The target is an AMP-binding enzyme from Streptomyces.

Target sequence: MENALGAHPGIAEVAVVGAPDERLGEVGVAFVVPVHAQEPPTPAALTAWARERLANFTVPRRFHLVPELPCNASGKVLKTELRRAARDGPAPEAEPADTRRTQRN

Starting minibinder sequence: PSVRVRLIAPTILRFTLRIPGQMEIYVTLPLRSSRRAQERAFQIVNGIVRRMSPRARRRTLRAIIRQLERVAGGNRAILRLLRRFREALREAEQ

Predicted complex (target, then binder):
Amino acid sequence: MENALGAHPGIAEVAVVGAPDERLGEVGVAFVVPVHAQEPPTPAALTAWARERLANFTVPRRFHLVPELPCNASGKVLKTELRRAARDGPAPEAEPADTRRTQRN
Amino acid sequence: PSVRVRLIAPTILRFTLRIPGQMEIYVTLPLRSSRRAQERAFQIVNGIVRRMSPRARRRTLRAIIRQLERVAGGNRAILRLLRRFREALREAEQ
């Protein structure tokens, strides 16, 4: 998956992580560093590119644009940080020391 | 179009751009990033906003600035982003 997305001419770097999804169980979330920051590829264009090259179920469901990927000192991508950032829907479960910041809506 | 700017963690800033008829666009920036990464994050967001109509672009830039001001708290990365977005707004008003 990452190798196929990394072939896109608008992508300089990409990492894909799994994130929980209520409907699908687990979905792929891609974090994309664009080659040209001022002209980033759109999520729709990236999805179309991936659908032409990957089986449908392996195509990431969400794309985040990032200026860089988090790496350790040896240059290895820190996917634990990416998984934390992939929680972009409703806030993850609050820590057990709940502060009641979520108001009744 | 609309934009939401949030700290999704104490050190992670996310822009969520909603353009009618399109998938949501997320731009995520760790605040403990280099100045180059901070500038690239501005360029990514501004590049998306430039695709909007002139009126929507100005409205969106104003919303970004207002929301960044609310979360800045003296943070250097956020203050650098504010400077860049204020510059972009001035350009959009010309």
């Amino acid at each position: 998956m990452e190798n196929a997305l990394g072939a896109h001419p608008g992508i300089a770097e990409v990492a894909v992580v799994g994130a929980p999804d209520e409907r699908l169980g687990e979905v792929g979330v891609a974090f994309v560093v664009p080659v040209h920051a001022q002209e980033p590829p759109t999520p729709a264009a990236l999805t179309a590119w991936a659908r032409e090259r990957l089986a449908n179920f392996t195509v990431p469901r969400r794309f985040h644009l990032v200026p860089e990927l988090p790496c350790n000192a040896s240059g290895k991508v820190l996917k634990t940080e990416l998984r934390r950032a992939a929680r972009d829907g409703p806030a993850p479960e609050a820590e057990p020391a709940d502060t009641r910041r979520t108001q009744r809506n | 179009p609309s934009v939401r700017v949030r700290l999704i963690a104490p050190t992670i800033l996310r822009f969520t751009l909603r353009i009618p008829g399109q998938m949501e666009i997320y731009v995520t920036l760790p605040l403990r990033s280099s100045r180059r990464a901070q500038e690239r994050a501005f360029q990514i967001v501004n590049g998306i906003v430039r695709r909007m109509s002139p009126r929507a672009r100005r409205r969106t830039l104003r919303a970004i600035i207002r929301q960044l001001e609310r979360v800045a708290g003296g943070n250097r990365a956020i203050l650098r982003l504010l400077r860049r977005f204020r510059e972009a707004l001035r350009e959009a008003e010309q």

All structures and outcomes described here are computed predictions, and none is a measurement of binding.

What happens when G47D and I48L are made together in the binder's first helix? Gly47 only grazes target Gln38, and Ile48 rests on target Pro40. Predicted affinity is lower than for the starting design, which remains the parent, the best design so far on which each step builds. Asp47 lies against target Gln38 and Pro40, while Leu48 keeps the proline contact. An acid near target Glu39 may be unwelcome, or leucine may fit less well, but this step cannot separate the two.

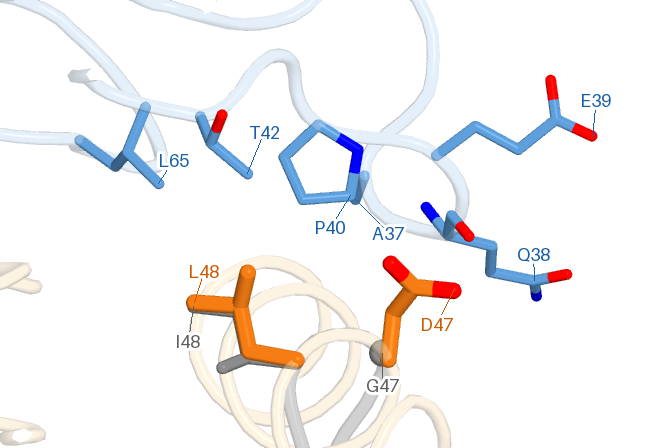
G47D and I48L beside target Gln38, Glu39 and Pro40, with old side chains in gray, new ones in orange and target residues in blue. Only one of the repeated predictions is pictured each time, with dashes for its possible hydrogen bonds; a bond that most other predictions lack is treated as absent in the text.

How does the binder fare with L29M in its third strand and A37Y in its first helix? Both original residues touch target Pro67, and binder Ala37 also meets target Glu68. The pair scores below the parent and is dropped. Tyr37 keeps both neighbors, but Met29 has no stable contact and the binder shifts. New contacts form around target Pro43, Ala44 and Phe63, while binder Val27 and Thr28 lose their hold on target Leu65. The bulky tyrosine may be displacing the binder.

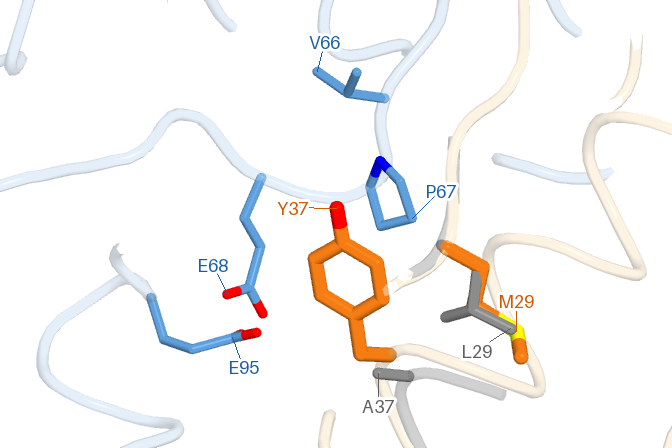
A37Y and L29M near target Pro67 and Glu68, with the old binder overlaid on the new pose.

What do I25F and I44L do? Binder Ile25, in the third strand, touches target Pro43. Ile44, in the first helix, sits among target Pro34, Ala37, Pro40 and Leu65, with a backbone hydrogen bond to that alanine. The result is a predicted loss, and the parent stays. Phe25 adds target Thr42, and Leu44 adds target Val66 and Pro67 but loses the hydrogen bond. Touching more residues need not mean fitting better, and either new shape could be responsible.

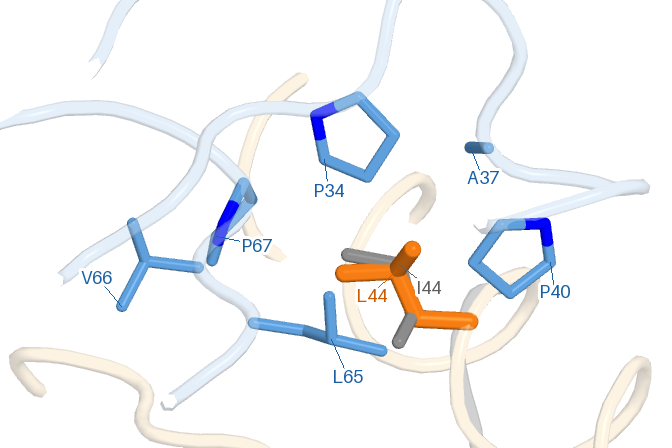
I44L among target Pro34, Ala37, Pro40 and Leu65.

What follows from combining R6Q with A37S? Arg6, in the binder's first strand, has no lasting contact with the target, while binder Ala37 lies against target Pro67 and Glu68. This design comes out ahead in the prediction and becomes the parent. Ser37 keeps both contacts and adds a hydrogen bond to Glu68, Gln6 stays off the interface, and binder Ile44 loses its backbone hydrogen bond. A small hydroxyl plausibly suits the neighboring acid, but neither mutation can take the credit from this step alone.

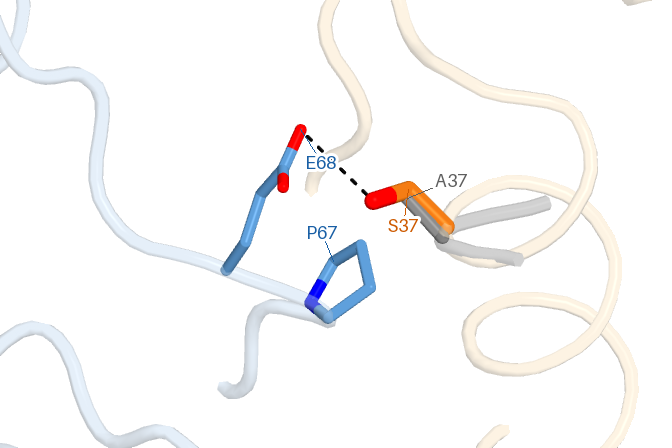
A37S next to target Pro67 and Glu68.

How does the charge reversal R14E affect the design? Arg14, in the binder's second strand, only brushes target His64, Ala85, Asp88, Gly89 and Pro90. Predicted affinity is about the same, and the mutation is not kept. Glu14 forms a hydrogen bond to His64, perhaps worth little more than the interactions with water that it replaces.

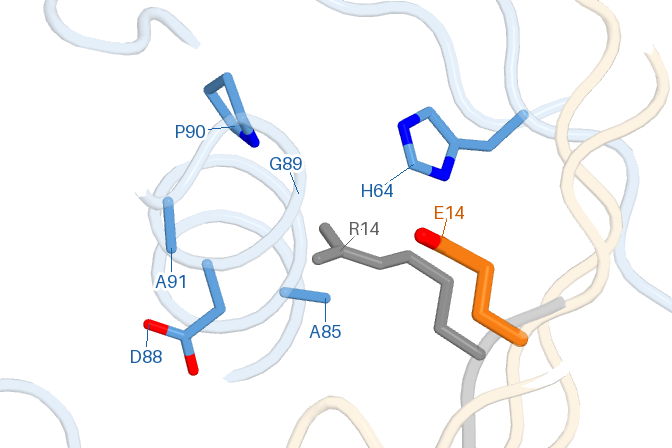
R14E with target His64, Ala85 and Asp88.

What is the effect of R18K together with V27N? Binder Arg18, in the second strand, has no regular partner on the target, and Val27, in the third, packs against target Leu65. The pair is predicted to be severely damaging and is discarded. The binder can no longer be placed with confidence, so there are no new contacts to read. V27N is the likelier cause, since it puts a polar amide against a leucine and removes a good strand former, though it is not tested alone.

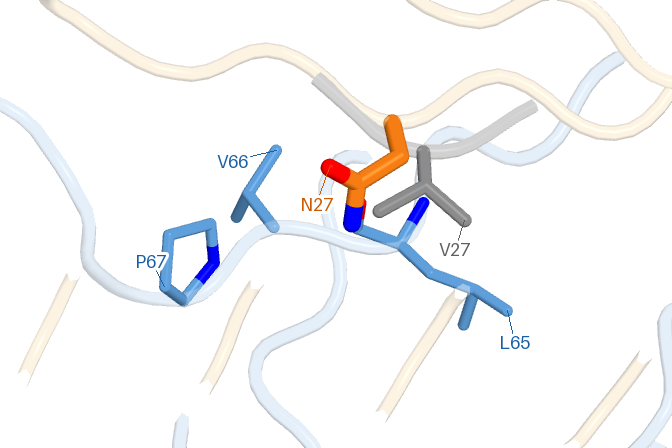
V27N near target Leu65, Val66 and Pro67.

What does removing one carbon through I44V do? In the parent, binder Ile44 nestles among target Pro34, Ala37, Pro40 and Leu65. Predicted affinity is far lower, so isoleucine stays. No reliable arrangement of the complex emerges, and here a single mutation is responsible. Valine is probably too short to fill this nonpolar hollow, which suggests that Ile44 anchors the helix.

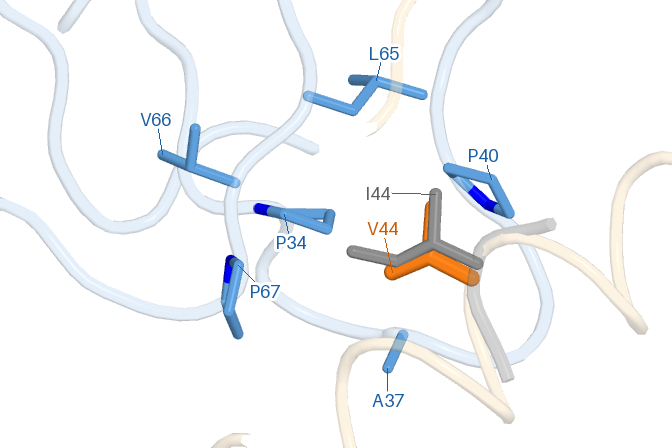
I44V surrounded by target Pro34, Ala37, Pro40 and Leu65.

How do two aromatic mutations, I8Y and E24W, turn out? Ile8, in the binder's first strand, contacts target Asp88, and Glu24, in a loop, just reaches target Pro43. The design scores about level with the parent, which is retained. Tyr8 still meets Asp88, and Trp24 only skims target Pro43 and Pro92. Neither ring appears to find a pocket in which to bury itself.

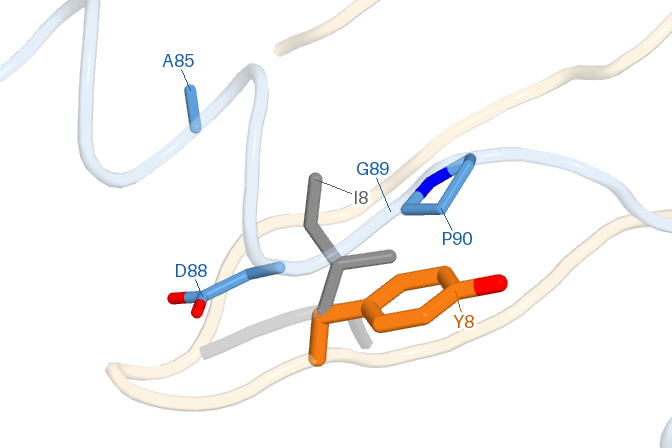
I8Y beside target Ala85, Asp88 and Gly89.

What comes of R14M with I25L? Binder Arg14 makes glancing contacts around target His64 and Gly89, while Ile25 leans on target Pro43. Both mutations together are predicted to be tolerated, with no clear gain, and are left behind. Met14 settles against Gly89, and Leu25 reaches target Leu65 as well as Pro43. Position 14 seems permissive, having now accepted basic, acidic and nonpolar side chains.

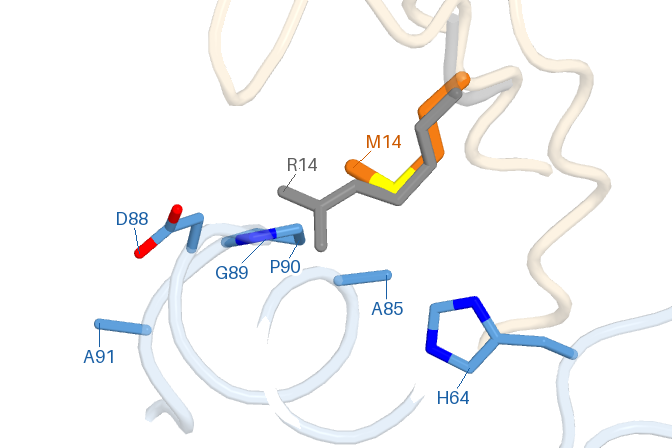
R14M near target His64, Gly89 and Pro90.

What happens when S37A restores the starting alanine? Binder Ser37 touches target Pro67 and Glu68 and hydrogen bonds to the glutamate. The prediction is essentially unchanged, and the parent keeps serine. The alanine holds both contacts without the hydrogen bond, so that bond seems to matter little. This variant carries R6Q alone, hinting that it contributes to the earlier gain, although the contacts do not explain how.

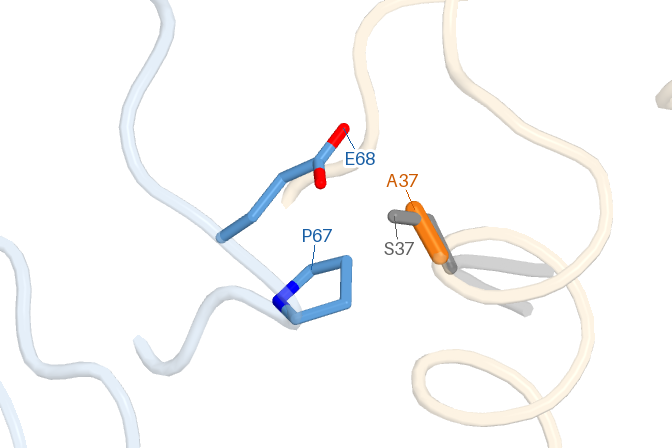
S37A against target Pro67 and Glu68.

How does the design respond to R51N? Arg51, in the binder's first helix, donates a hydrogen bond to the backbone of target Pro40. There is neither a predicted gain nor a loss to speak of, and arginine remains. The shorter Asn51 makes no consistent contact. The lost bond is probably exposed to water and contributes little.

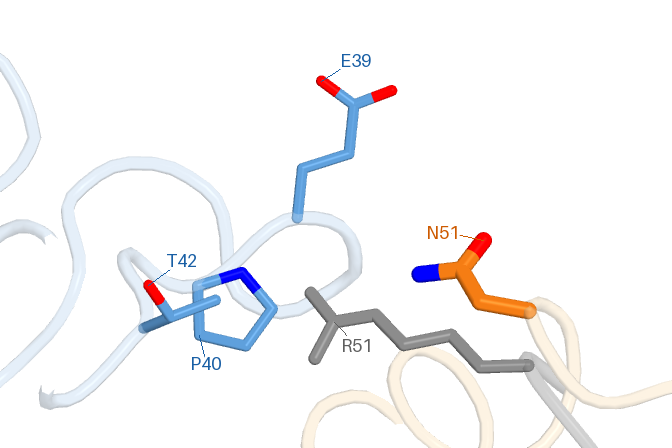
R51N near target Glu39, Pro40 and Thr42.

What does T28D do in the binder's third strand? In the parent, Thr28 pairs with target Leu65 through a backbone hydrogen bond. The mutation is predicted to be advantageous and is carried forward. Asp28 preserves the pairing, and it both packs against and hydrogen bonds to target His64. Threonine also bonds to this histidine in the starting design, so the likely benefit is that a carboxylate makes a better partner for the ring, especially if the histidine carries some positive charge.

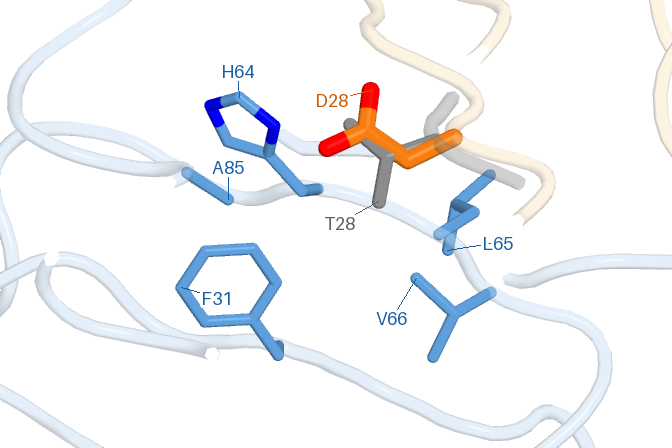
T28D alongside target His64 and Leu65.

Where do S37F and R50Y, both in the first helix, leave the design? Binder Ser37 contacts target Pro67 and bonds to Glu68, while Arg50 lightly touches target Gln38. The variant comes out far behind in the prediction and is set aside. Phe37 still meets Pro67 and Glu68, but Tyr50 has no steady partner. The binder shifts, picking up contacts with target Ala44, Phe63 and Leu65, while its Asp28 loses the bonds to His64 and Leu65. The resemblance to the A37Y step suggests that a ring at position 37 disrupts the strand pairing, though both cases include a second mutation.

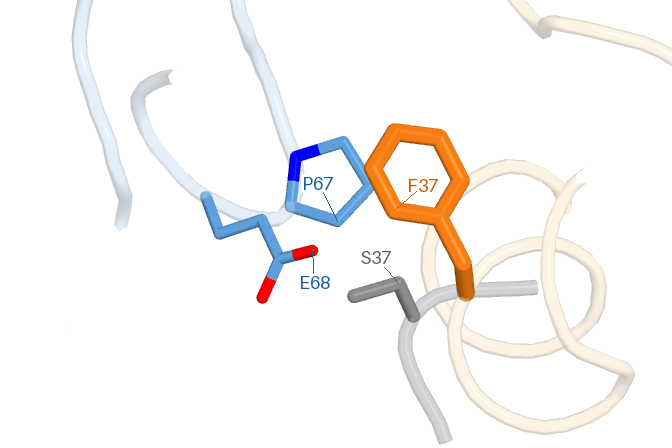
S37F beside target Pro67 and Glu68.

What is the result of pairing S37V with R40M? Binder Ser37 sits at target Pro67 and Glu68. Arg40, a helical turn away, hydrogen bonds to the backbones of target Pro34 and Pro67 and lies against target Ala37 and Pro67. The design scores below the parent and is not adopted. Val37 keeps its neighbors and Met40 touches only Pro67, with neither forming hydrogen bonds. Binder Asp28 and Ile48 also lose their packing against target His64 and Pro40, respectively. Losing arginine's grip on the backbone carbonyls is a plausible cause, but the branched valine may share the blame.

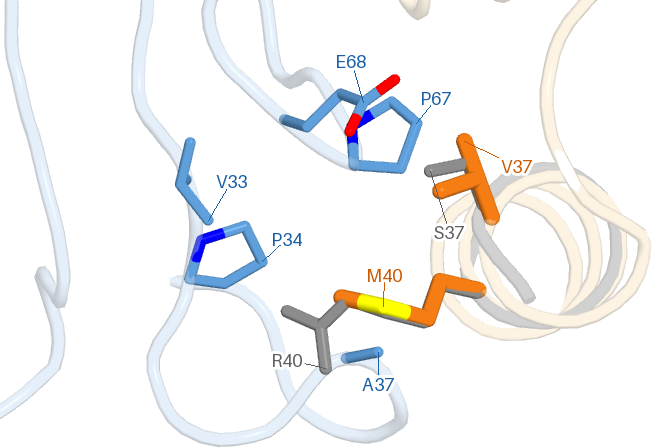
R40M and S37V with target Pro34, Ala37, Pro67 and Glu68.

How do I8V and Q67R fare? Binder Ile8 touches target Asp88, and Gln67, in the second helix, makes no persistent contact. Predicted affinity hardly moves, so the parent stands. Neither Val8 nor Arg67 engages the target steadily, which suggests that the Asp88 contact is dispensable.

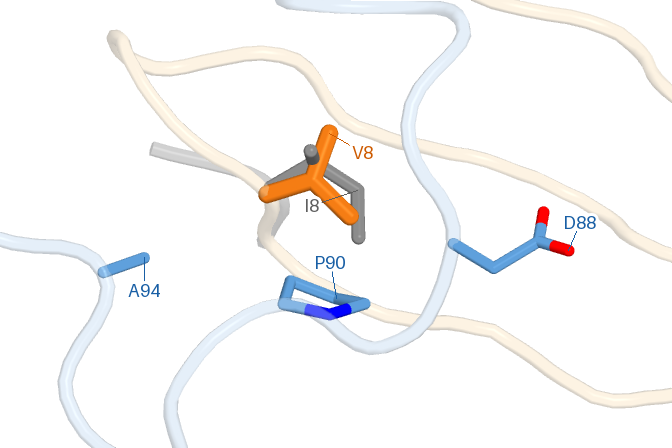
I8V near target Asp88 and Pro90.

What happens when Q43E turns an amide into an acid? Gln43, in the binder's first helix, lies against target Ala37 and Gln38. The mutation is predicted to be roughly neutral and is not retained. Glu43 keeps both contacts, so the shared shape of the two side chains may matter more here than their charge.

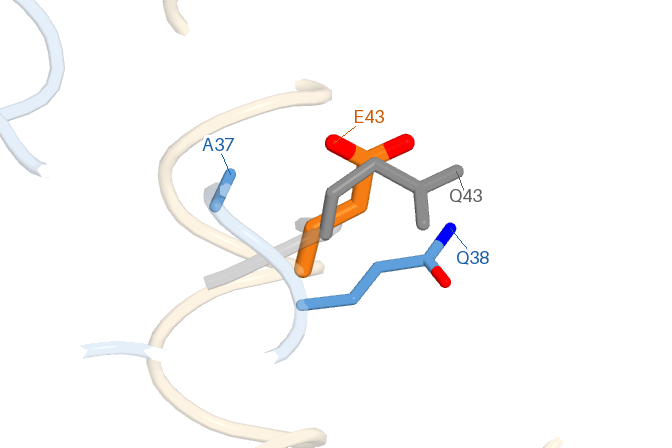
Q43E next to target Ala37 and Gln38.

What difference does A41V make? Ala41, in the same binder helix, is only just in reach of target Pro67. The variant ties approximately with the parent in the prediction, and alanine stays. Val41 packs against Pro67 while binder Arg40 ceases to, so one contact may simply be traded for another.

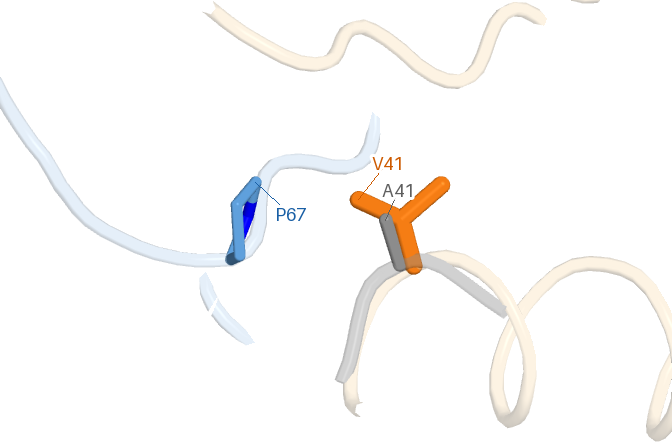
A41V facing target Pro67.

How does P30F in the third strand turn out? Binder Pro30 has no stable contact with the target. Predicted affinity is higher, and this design becomes the parent. Phe30 lies against target Pro70 and the helical residues Glu81, Leu82 and Ala85. Binder Ile8, Ile12 and Met23 gain contacts with target Ala85, Arg84 and Ala44, respectively, while binder Asp28, Ser37 and Gln43 each give up some packing. The ring probably buries a previously unused patch, and removing proline may also ease the strand's geometry.

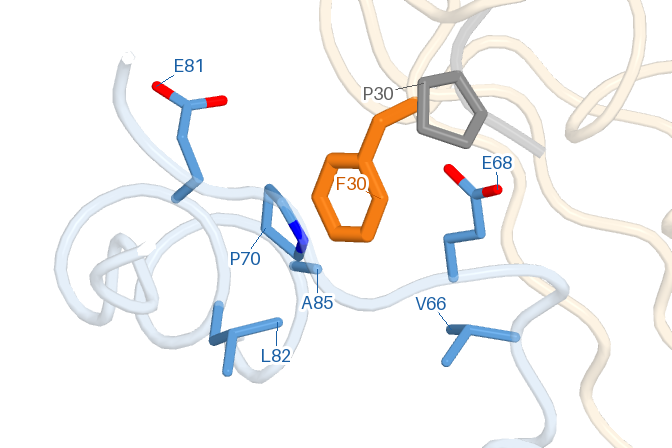
P30F among target Pro70, Glu81, Leu82 and Ala85.

The best design overall carries R6Q, T28D, P30F and A37S. It scores far above the starting design, and its interface is predicted with confidence.

Its sequence is: PSVRVQLIAPTILRFTLRIPGQMEIYVDLFLRSSRRSQERAFQIVNGIVRRMSPRARRRTLRAIIRQLERVAGGNRAILRLLRRFREALREAEQ

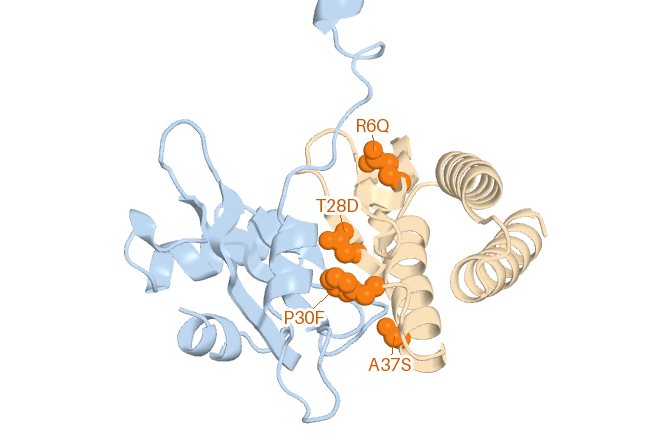
The whole final complex, with the target in pale blue, the binder in pale orange and the side chains that differ from the start as orange spheres.

For this target, the predictions favor a binder whose third strand pairs with target Leu65 through the backbones of Tyr26 and Asp28. Along that strand, they favor an aspartate at position 28 for target His64, a phenylalanine at 30 for the patch around target Pro70 and Leu82, and probably a nonpolar residue such as valine at 27. In the binder's first helix, they favor isoleucine at 44 to fill the hollow between target Pro34, Pro40 and Leu65. Paired mutations suggest, with less certainty, keeping arginine at 40 to bond with the target backbone and a small residue at 37, where serine and alanine do about equally well.

The clearest thing to avoid is shortening binder Ile44 to valine. An aromatic ring at binder position 37, asparagine at 27, and the pairs G47D with I48L and I25F with I44L all accompany predicted losses. Binder positions 8, 14, 24, 41, 43, 51 and 67 accept the replacements tried with little predicted effect, even when a contact is gained or lost.